# Mutating a minibinder against ribosome maturation factor RimP

The target is ribosome maturation factor RimP from Flavobacteriales.

Target sequence: MKEKVEKLLTEAIAENPALFLVDWSIDAQNQIQVLVDGDEGLPMEEVVRISRHIEHNLDREAEDFALMVSSPGVDYPLQSERQFKKNIGRLLKVKTESQGEIKARLEEVNEEGITLTWKQREKKPVGKGKHTVEKVEKIPFGDIKKAVVQIEI

Starting binder sequence: QLELGFAVTRLGETLPVGPELSEERRRATRPLTVEAPLASGRRLTARLHDDGTIDARVTDADGRELPAEVQLAARTRRRR

Predicted starting complex, target first:
Amino acid sequence: MKEKVEKLLTEAIAENPALFLVDWSIDAQNQIQVLVDGDEGLPMEEVVRISRHIEHNLDREAEDFALMVSSPGVDYPLQSERQFKKNIGRLLKVKTESQGEIKARLEEVNEEGITLTWKQREKKPVGKGKHTVEKVEKIPFGDIKKAVVQIEI
Amino acid sequence: QLELGFAVTRLGETLPVGPELSEERRRATRPLTVEAPLASGRRLTARLHDDGTIDARVTDADGRELPAEVQLAARTRRRR
């Protein structure tokens, strides 16, 4: 069943270039979970279309199953370049191998990694008091252990 | 049978399906508004628009809005 589900998912998602597979799984009880997203979100008609494509091309009389198709939640870790791109402008908490944990705004995403910015209060180089400085850090994908969107308010 | 529902993230809940949303009912009652209880006295209020977008809020037992994001999910169950 696993190989057939993979094929059906690939077919259904390929029909709309704006969509991408985030993750999927099947357990010992044939509970199939599919996480799909899109560059502009996941419309309801696409959720229905993908679900029906899989449902109608599997044989429940041979093997029964349950199927769930949804987008990932906001707290689902970001992994692929497309997932990060969708979240440009959002506040992230990023665990890195080299720099520990960074809470920062996602400014840019490319094939190599991400660019994070945050504001920091620092002592003025001349005079008394502190001022706000914008910090910029580029993090390669290979240095990212986990990245999660932080809800602001 | 295809069931549409809502996934509520950040609160650790997936609402598997509220009232069953047939394609026929979905067209006839747009925008569709759903209220459903969640765990710990929380409530979901969601409005599903024709273009597939969702306006939703989650409130606690005191009526305070909680930070949550809500997505549409489609589900089919095993036959029994």
């Amino acid at each position: 069943m696993k190989e057939k589900v993979e094929k059906l998912l690939t077919e259904a998602i390929a029909e709309n270039p704006a969509l991408f597979l985030v993750d999927w799984s099947i357990d010992a009880q044939n509970q199939i979970q599919v996480l799909v997203d899109g560059d502009e979100g996941l419309p309801m008609e696409e959720v229905v279309r993908i679900s029906r494509h899989i449902e109608h091309n599997l044989d429940r009389e041979a093997e029964d199953f349950a199927l769930m198709v949804s987008s990932p939640g906001v707290d689902y870790p970001l992994q692929s370049e497309r997932q990060f791109k969708k979240n440009i402008g959002r506040l992230l908490k990023v665990k890195t191998e080299s720099q520990g944990e960074i809470k920062a705004r996602l400014e840019e995403v490319n094939e190599e990694g991400i660019t994070l910015t945050w504001k920091q209060r620092e002592k003025k180089p001349v005079g008394k008091g502190k001022h706000t400085v914008e910090k910029v850090e580029k993090i390669p994908f290979g240095d990212i252990k986990k990245a999660v969107v932080q809800i602001e308010i | 049978q295809l069931e549409l529902g809502f996934a509520v993230t950040r609160l650790g809940e997936t609402l598997p399906v509220g009232p069953e949303l047939s394609e026929e009912r979905r067209r006839a009652t747009r925008p569709l508004t759903v209220e459903a209880p969640l765990a710990s006295g929380r409530r979901l209020t969601a409005r599903l628009h024709d273009d597939g977008t969702i306006d939703a809020r989650v409130t606690d037992a005191d009526g305070r809005e909680l930070p949550a994001e809500v997505q549409l999910a489609a589900r089919t169950r095993r036959r029994r």

All structures and binding outcomes here are predicted by computation, and none has been measured.

## L2Y/R78Y

Tyrosines replace Leu2 and Arg78, in loops near opposite ends of the binder. Neither original residue has assignable contacts, because the starting design, the first incumbent, cannot be placed reliably on RimP. Computed binding goes down. The mutant's placement is also uncertain, so no structural explanation is available.

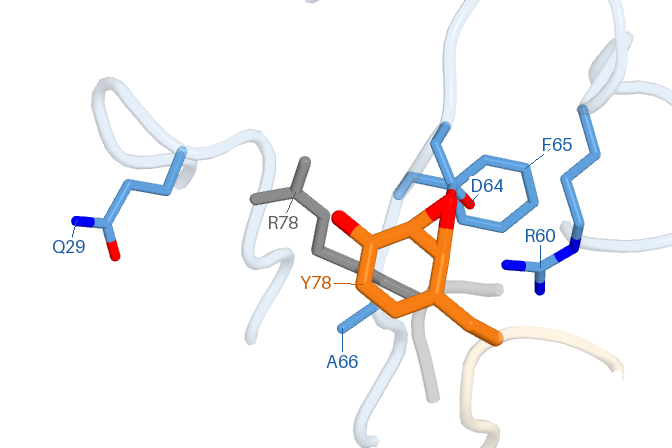
R78Y with target Gln29, Arg60 and Asp64 to Ala66; close-ups show the old side chain in gray, the new one in orange and target residues in blue. Throughout, dashed lines are the polar contacts of just the one model drawn; some don't hold up in repeat predictions, and the text doesn't count them.

## L72F

Leu72, in the binder's sixth strand and without a known partner, becomes the larger, aromatic phenylalanine. Computed binding stays about level. There is still no dependable model of the complex, and the starting design remains the incumbent.

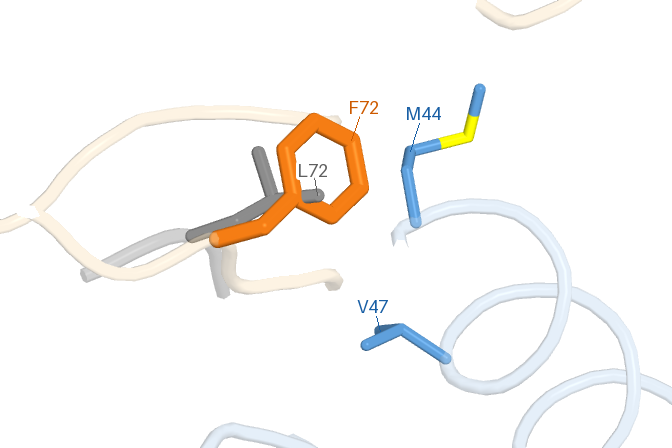
L72F with target Met44 and Val47.

## Q71V/R78N

Binder Gln71 in the sixth strand becomes valine, and Arg78 becomes the shorter, neutral asparagine. Neither has defined contacts beforehand. The pair leaves computed binding essentially unchanged and the docking unresolved, so it is set aside.

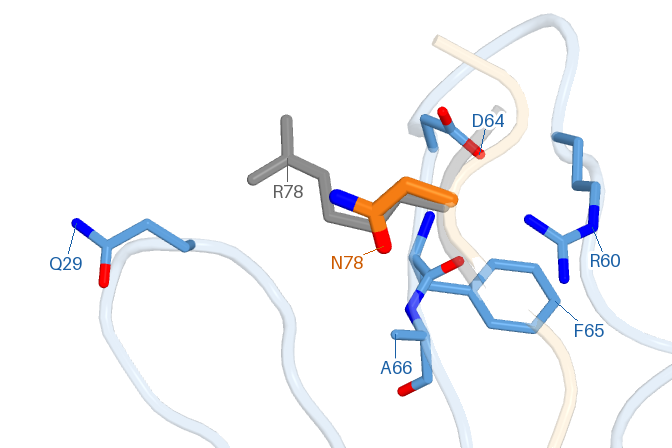
R78N with target Gln29, Arg60 and Asp64 to Ala66.

## A73P

Proline replaces binder Ala73, another sixth-strand residue with no established partner. Computed binding goes down, and the placement remains uncertain. Proline lacks an amide hydrogen and restricts the backbone, so it may distort the strand.

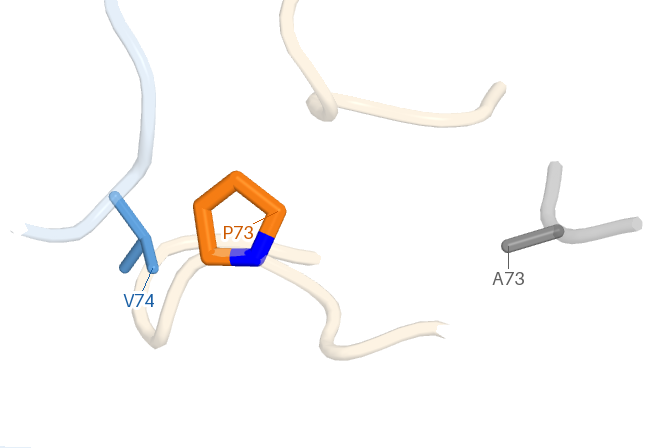
A73P with target Val74, the old binder superimposed on the new pose.

## A73V

The same alanine, still without assignable contacts, becomes valine. Computed binding goes up, and this mutant becomes the incumbent. The binder now has a defined position, with its Val73 against target Met68 and Ser70. Valine favors strand geometry and offers more nonpolar surface than alanine, which probably helps the sixth strand settle alongside the target's strand.

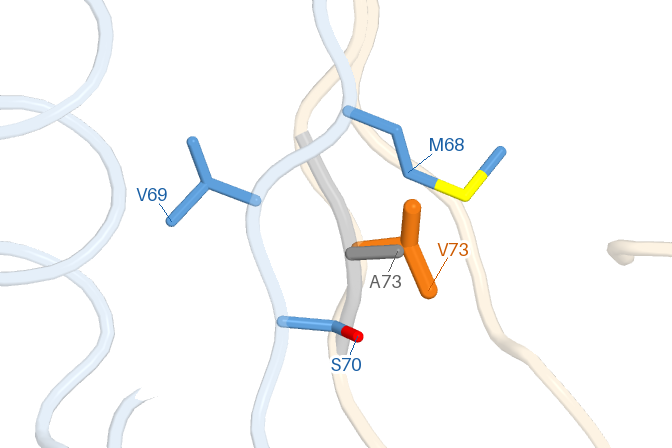
A73V with target Met68, Val69 and Ser70.

## E69L

Leucine replaces Glu69, a binder loop residue that rests on target Val74 and forms a salt bridge with target Arg90. Computed binding goes down. Leucine keeps the Val74 contact but cannot pair with the arginine, and binder Thr9 loses touch with target Asp75. Binder Arg30 gains a salt bridge to target Glu45, and binder Gln71 a hydrogen bond to the backbone of target Ser71, but these apparently fail to compensate. Glutamate stays.

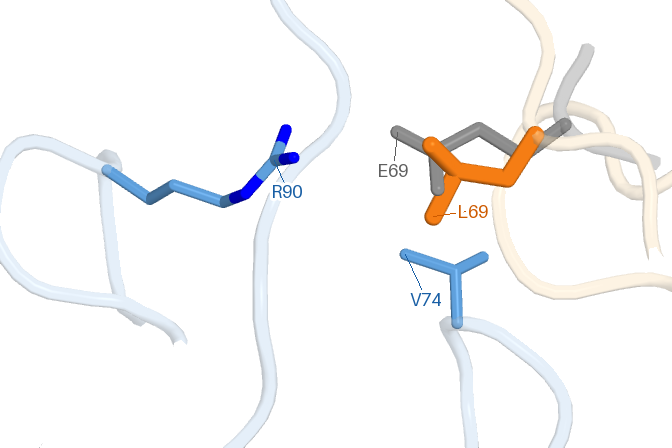
E69L with target Val74 and Arg90.

## T76V

Binder Thr76, in the sixth strand, becomes valine, exchanging a hydroxyl for a methyl group. The threonine touches target Glu55, hydrogen-bonds to it and to target Arg60, and pairs through its backbone with target Leu67.

Computed binding is little changed, and threonine is retained. Valine gives up the bonds to Glu55 and Arg60, but keeps the backbone pairing and lies against Glu55 and Leu67. Packing may offset the lost polar contacts.

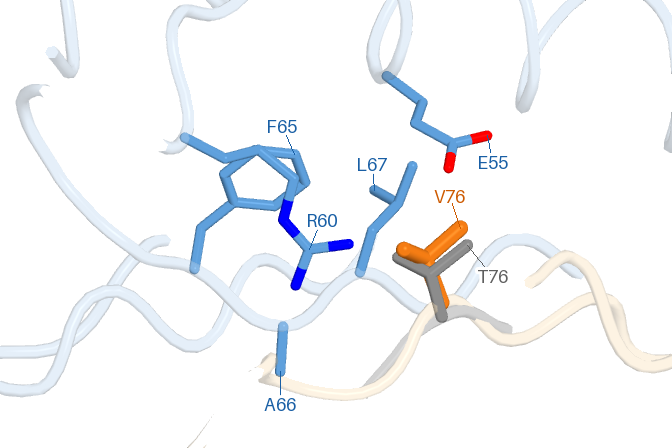
T76V with target Glu55, Arg60 and Phe65 to Leu67.

## R78K

Lysine replaces binder Arg78, which in the incumbent hydrogen-bonds to the backbone of target Gln29 and lies along target Asp64, Phe65 and Ala66. Computed binding holds steady, and the incumbent stands. Lysine reproduces these contacts, suggesting that another long, flexible cation serves about as well.

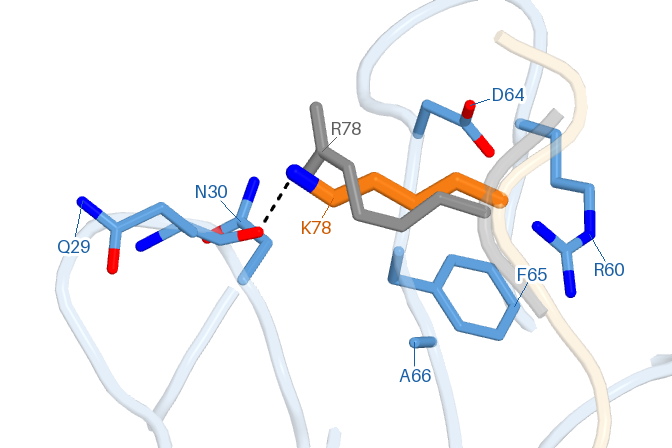
R78K with target Gln29, Asn30, Arg60 and Asp64 to Ala66.

## R78W

The same binder arginine, spanning target Gln29 and Asp64 to Ala66, becomes tryptophan. Computed binding goes down. Tryptophan preserves those contacts, reaches target Gln31 and adds a backbone hydrogen bond with target Phe65, while binder Thr76 loses its hydrogen bond to target Glu55. The contacts do not readily explain the decline, since T76V loses that bond without penalty. The rigid ring may simply fit less comfortably than a flexible chain.

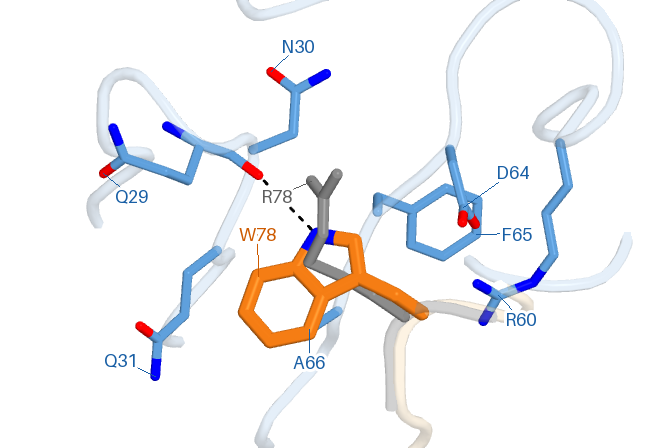
R78W with target Gln29 to Gln31, Arg60 and Asp64 to Ala66.

## R10Y/L48M

Binder Arg10, a loop residue grazing target Ile151, becomes tyrosine. Binder Leu48, which meets target Met44 from the fourth strand, becomes methionine. There is no clear shift in computed binding, and neither mutation is kept.

The tyrosine finds no lasting partner, while the methionine still meets Met44. Binder Arg30 gains a salt bridge to target Glu45 and binder Gly52 a backbone bond to Met44, but binder Thr9 and Thr76 lose some packing. The gains and losses may cancel.

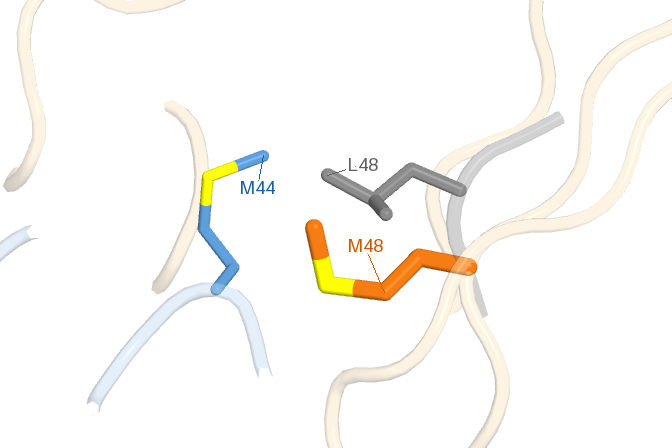
L48M with target Met44.

## R26L/L72F

Arg26 in the binder's first helix becomes leucine, and binder Leu72 becomes phenylalanine. The arginine leans on target Met44 but sits close to another positive charge, target Arg52. Leu72 touches target Met44 and Val47.

Computed binding goes up sharply, and both mutations join A73V in the incumbent. The new residues keep their predecessors' nonpolar partners, and the opposed positive charges are gone. Binder Leu2 shifts from target Val48 to Arg52. The binder's Arg30 salt bridge and Gly52 backbone bond also appear, as they do without benefit in R10Y/L48M.

Relief of repulsion beside a hydrophobic patch is a plausible reason. However, R26L is not tested alone, and the earlier L72F mutant has no reliable placement, so the gain belongs to the pair.

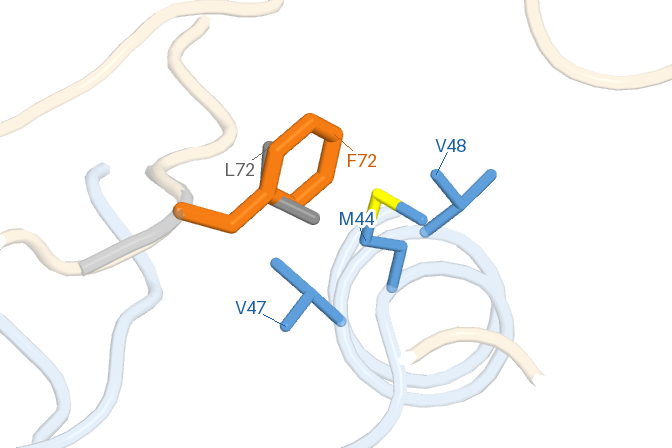
L72F with target Met44, Val47 and Val48.

## A68G

Glycine replaces Ala68, a binder loop residue in marginal contact with target Ile151. Computed binding goes down. Glycine makes no persistent contact, and its binder neighbors Pro67 and Glu69 part from target Ile153 and Ile151, respectively. Removing the methyl group probably loosens the loop leading into the sixth strand.

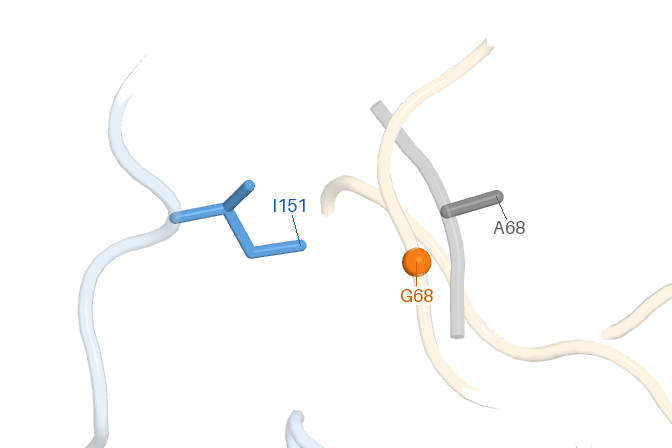
A68G with target Ile151.

## R42I/F72I

Isoleucines replace binder Arg42, a fourth-strand residue with no regular partner on RimP, and binder Phe72, which covers target Met44 and Val47. With this pair, computed binding goes down. Ile42 stays out of contact, Ile72 reaches only Met44, and binder Leu2 slips from target Arg52 back to Val48. A poorer fit at position 72 is plausible, although an effect of R42I on the fold cannot be excluded.

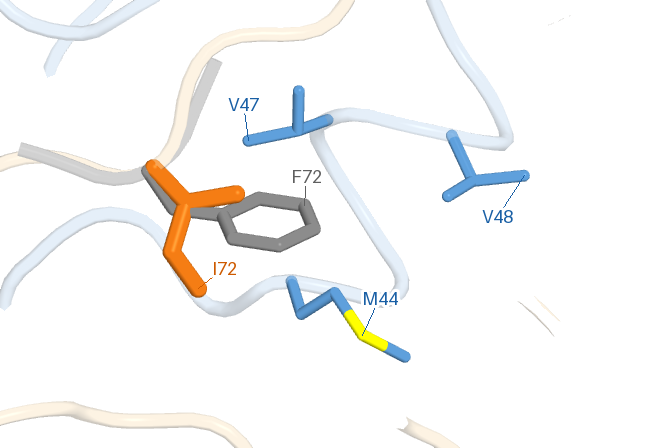
F72I with target Met44, Val47 and Val48.

## F72V

Binder Phe72, lying on target Met44 and Val47, now becomes valine with no accompanying mutation. Computed binding goes down steeply. Like isoleucine, valine touches only Met44, and binder Leu2 again moves to target Val48. The lost Val47 contact need not be the cause: both replacements branch at the beta carbon, and bulk so near the backbone may sit badly here.

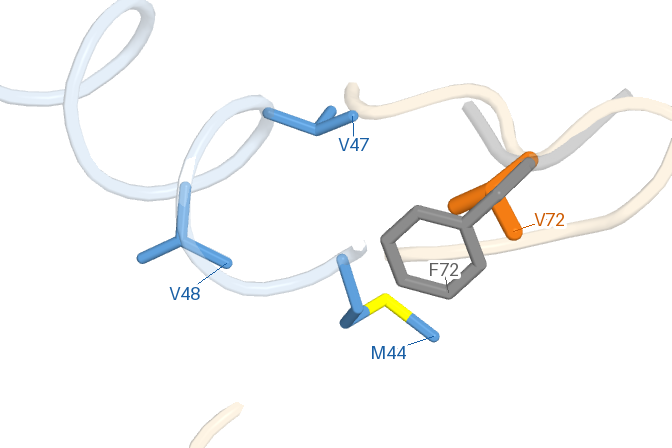
F72V with target Met44, Val47 and Val48.

## P16Y

Tyrosine replaces Pro16, which lies in the binder's second strand and has no sustained contact with RimP. Computed binding goes up, and the mutation is carried forward.

Tyr16 only brushes target Met68. Meanwhile, binder Pro67 and Glu69 lose contact with target Ile151, and binder Arg79 loses a salt bridge with target Glu61. These changes hardly account for the gain, which may instead come from a more regular strand once proline is removed.

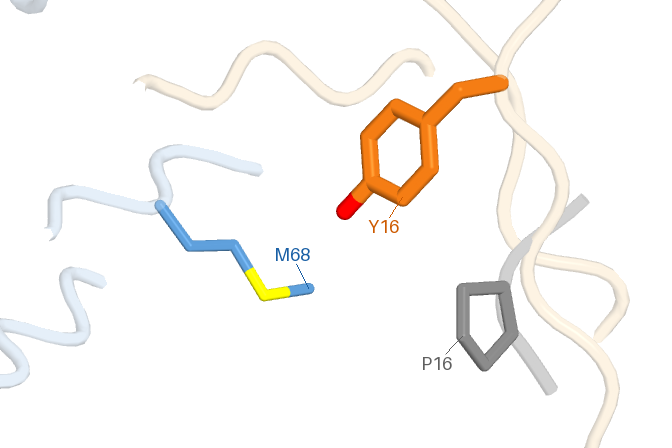
P16Y with target Met68, the old binder superimposed on the new pose.

## F72A

Alanine replaces binder Phe72, removing the ring that contacts target Met44 and Val47. Computed binding stays about the same, and the incumbent keeps phenylalanine.

Alanine touches only Met44, which loses its contacts with binder Gly52 and Ile54. However, binder Leu4 and Phe6 now reach that methionine, and Leu4 also meets target Val48. A small side chain may allow compensating repacking that valine and isoleucine do not, although those two were tested without P16Y.

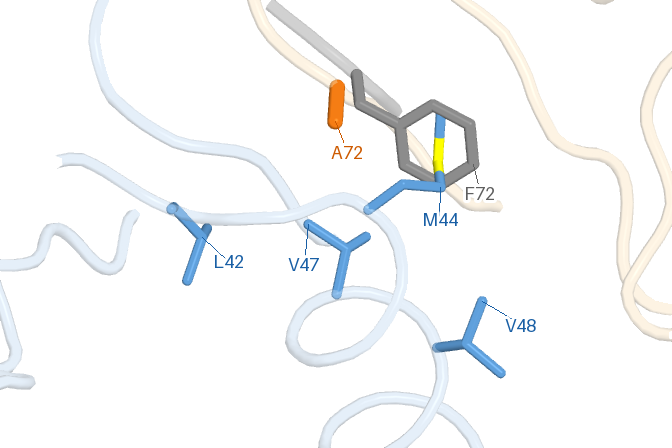
F72A with target Leu42, Met44, Val47 and Val48.

## P31D/R77A

Two binder loop residues change. Pro31, with no consistent target contact, becomes aspartate, and Arg77, whose backbone hydrogen-bonds to target Arg60, becomes alanine. Computed binding goes down by a wide margin.

Ala77 keeps the backbone bond, and Asp31 finds no stable partner on RimP. The losses lie elsewhere: binder Arg30 separates from target Glu45, and binder Gly52 and Ile54 from target Met44. Aspartate might loosen its loop or divert the adjacent Arg30, but the effects of the two mutations cannot be separated.

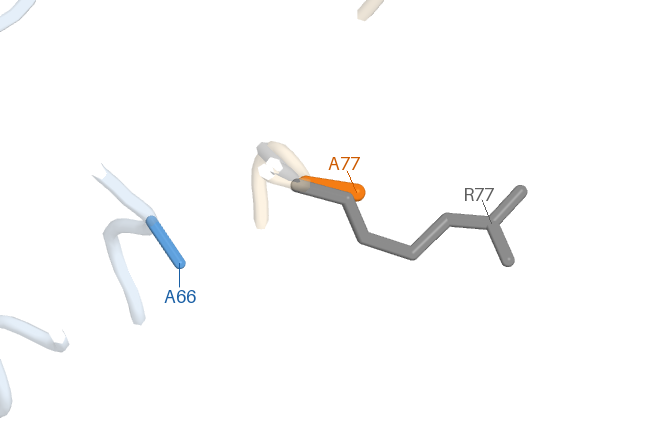
R77A with target Ala66.

## R78M

Methionine replaces binder Arg78, which still bonds to the backbone of target Gln29 and rests along target Asp64 to Ala66. Computed binding scarcely moves, so arginine stays. Methionine loses the hydrogen bond but keeps the packing and extends it to target Gln29 and Asn30. A flexible chain seems to matter more here than a positive charge.

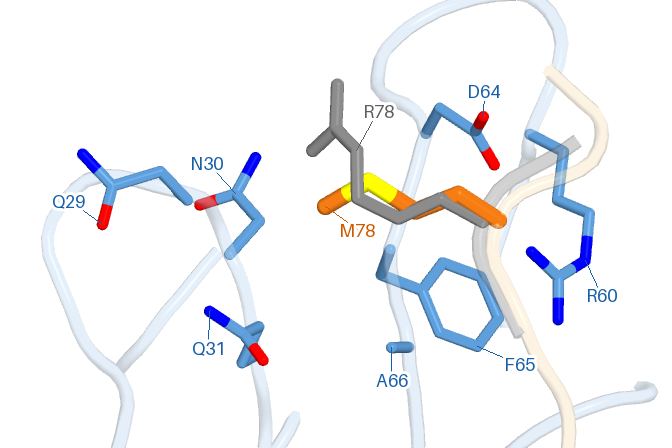
R78M with target Gln29 to Gln31, Arg60 and Asp64 to Ala66.

## P16Y/R26L/L72F/A73V

The last incumbent is the best design overall. It carries these four mutations, has a confidently predicted interface, and is far ahead of the start in computed binding.

Final binder sequence: QLELGFAVTRLGETLYVGPELSEERLRATRPLTVEAPLASGRRLTARLHDDGTIDARVTDADGRELPAEVQFVARTRRRR

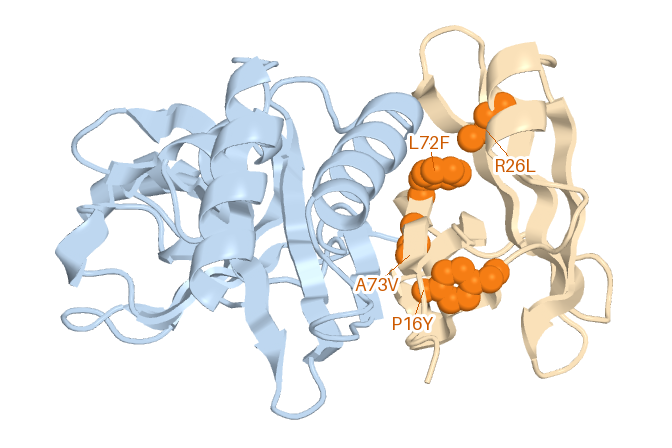
The whole final complex, with RimP in pale blue, the binder in pale orange and side chains that differ from the start as orange spheres.

## What RimP wants from a binder

The predictions favor a binder that pairs its sixth strand with a target strand, through backbone hydrogen bonds from binder Ala74 and Thr76 to target Val69 and Leu67. Valine at binder position 73, nonpolar and suited to a strand, appears to support this pairing against target Met68 and Ser70. Binder position 76 accepts threonine or valine, and position 16 does better with tyrosine than with proline.

They also favor nonpolar cover for the target helix around Met44 and Val47, supplied by binder Leu48, Ile54 and Phe72. The largest predicted gain combines Phe72 with an uncharged leucine at binder position 26, where arginine faces target Arg52.

Complementary charges surround this core: binder Glu23, Arg30 and Glu69 pair with target Arg52, Glu45 and Arg90, respectively, though only Glu69 is probed directly. The binder's tail holds target Arg60 and Asp64 through its backbone, and its position 78 accepts a long, flexible arginine, lysine or methionine.

On the binder, the predictions disfavor proline at 73, glycine at 68, leucine at 69, tryptophan at 78 and beta-branching at 72, where alanine is nevertheless tolerated. L2Y/R78Y and P31D/R77A are disfavored as pairs, with no single mutation shown to be responsible.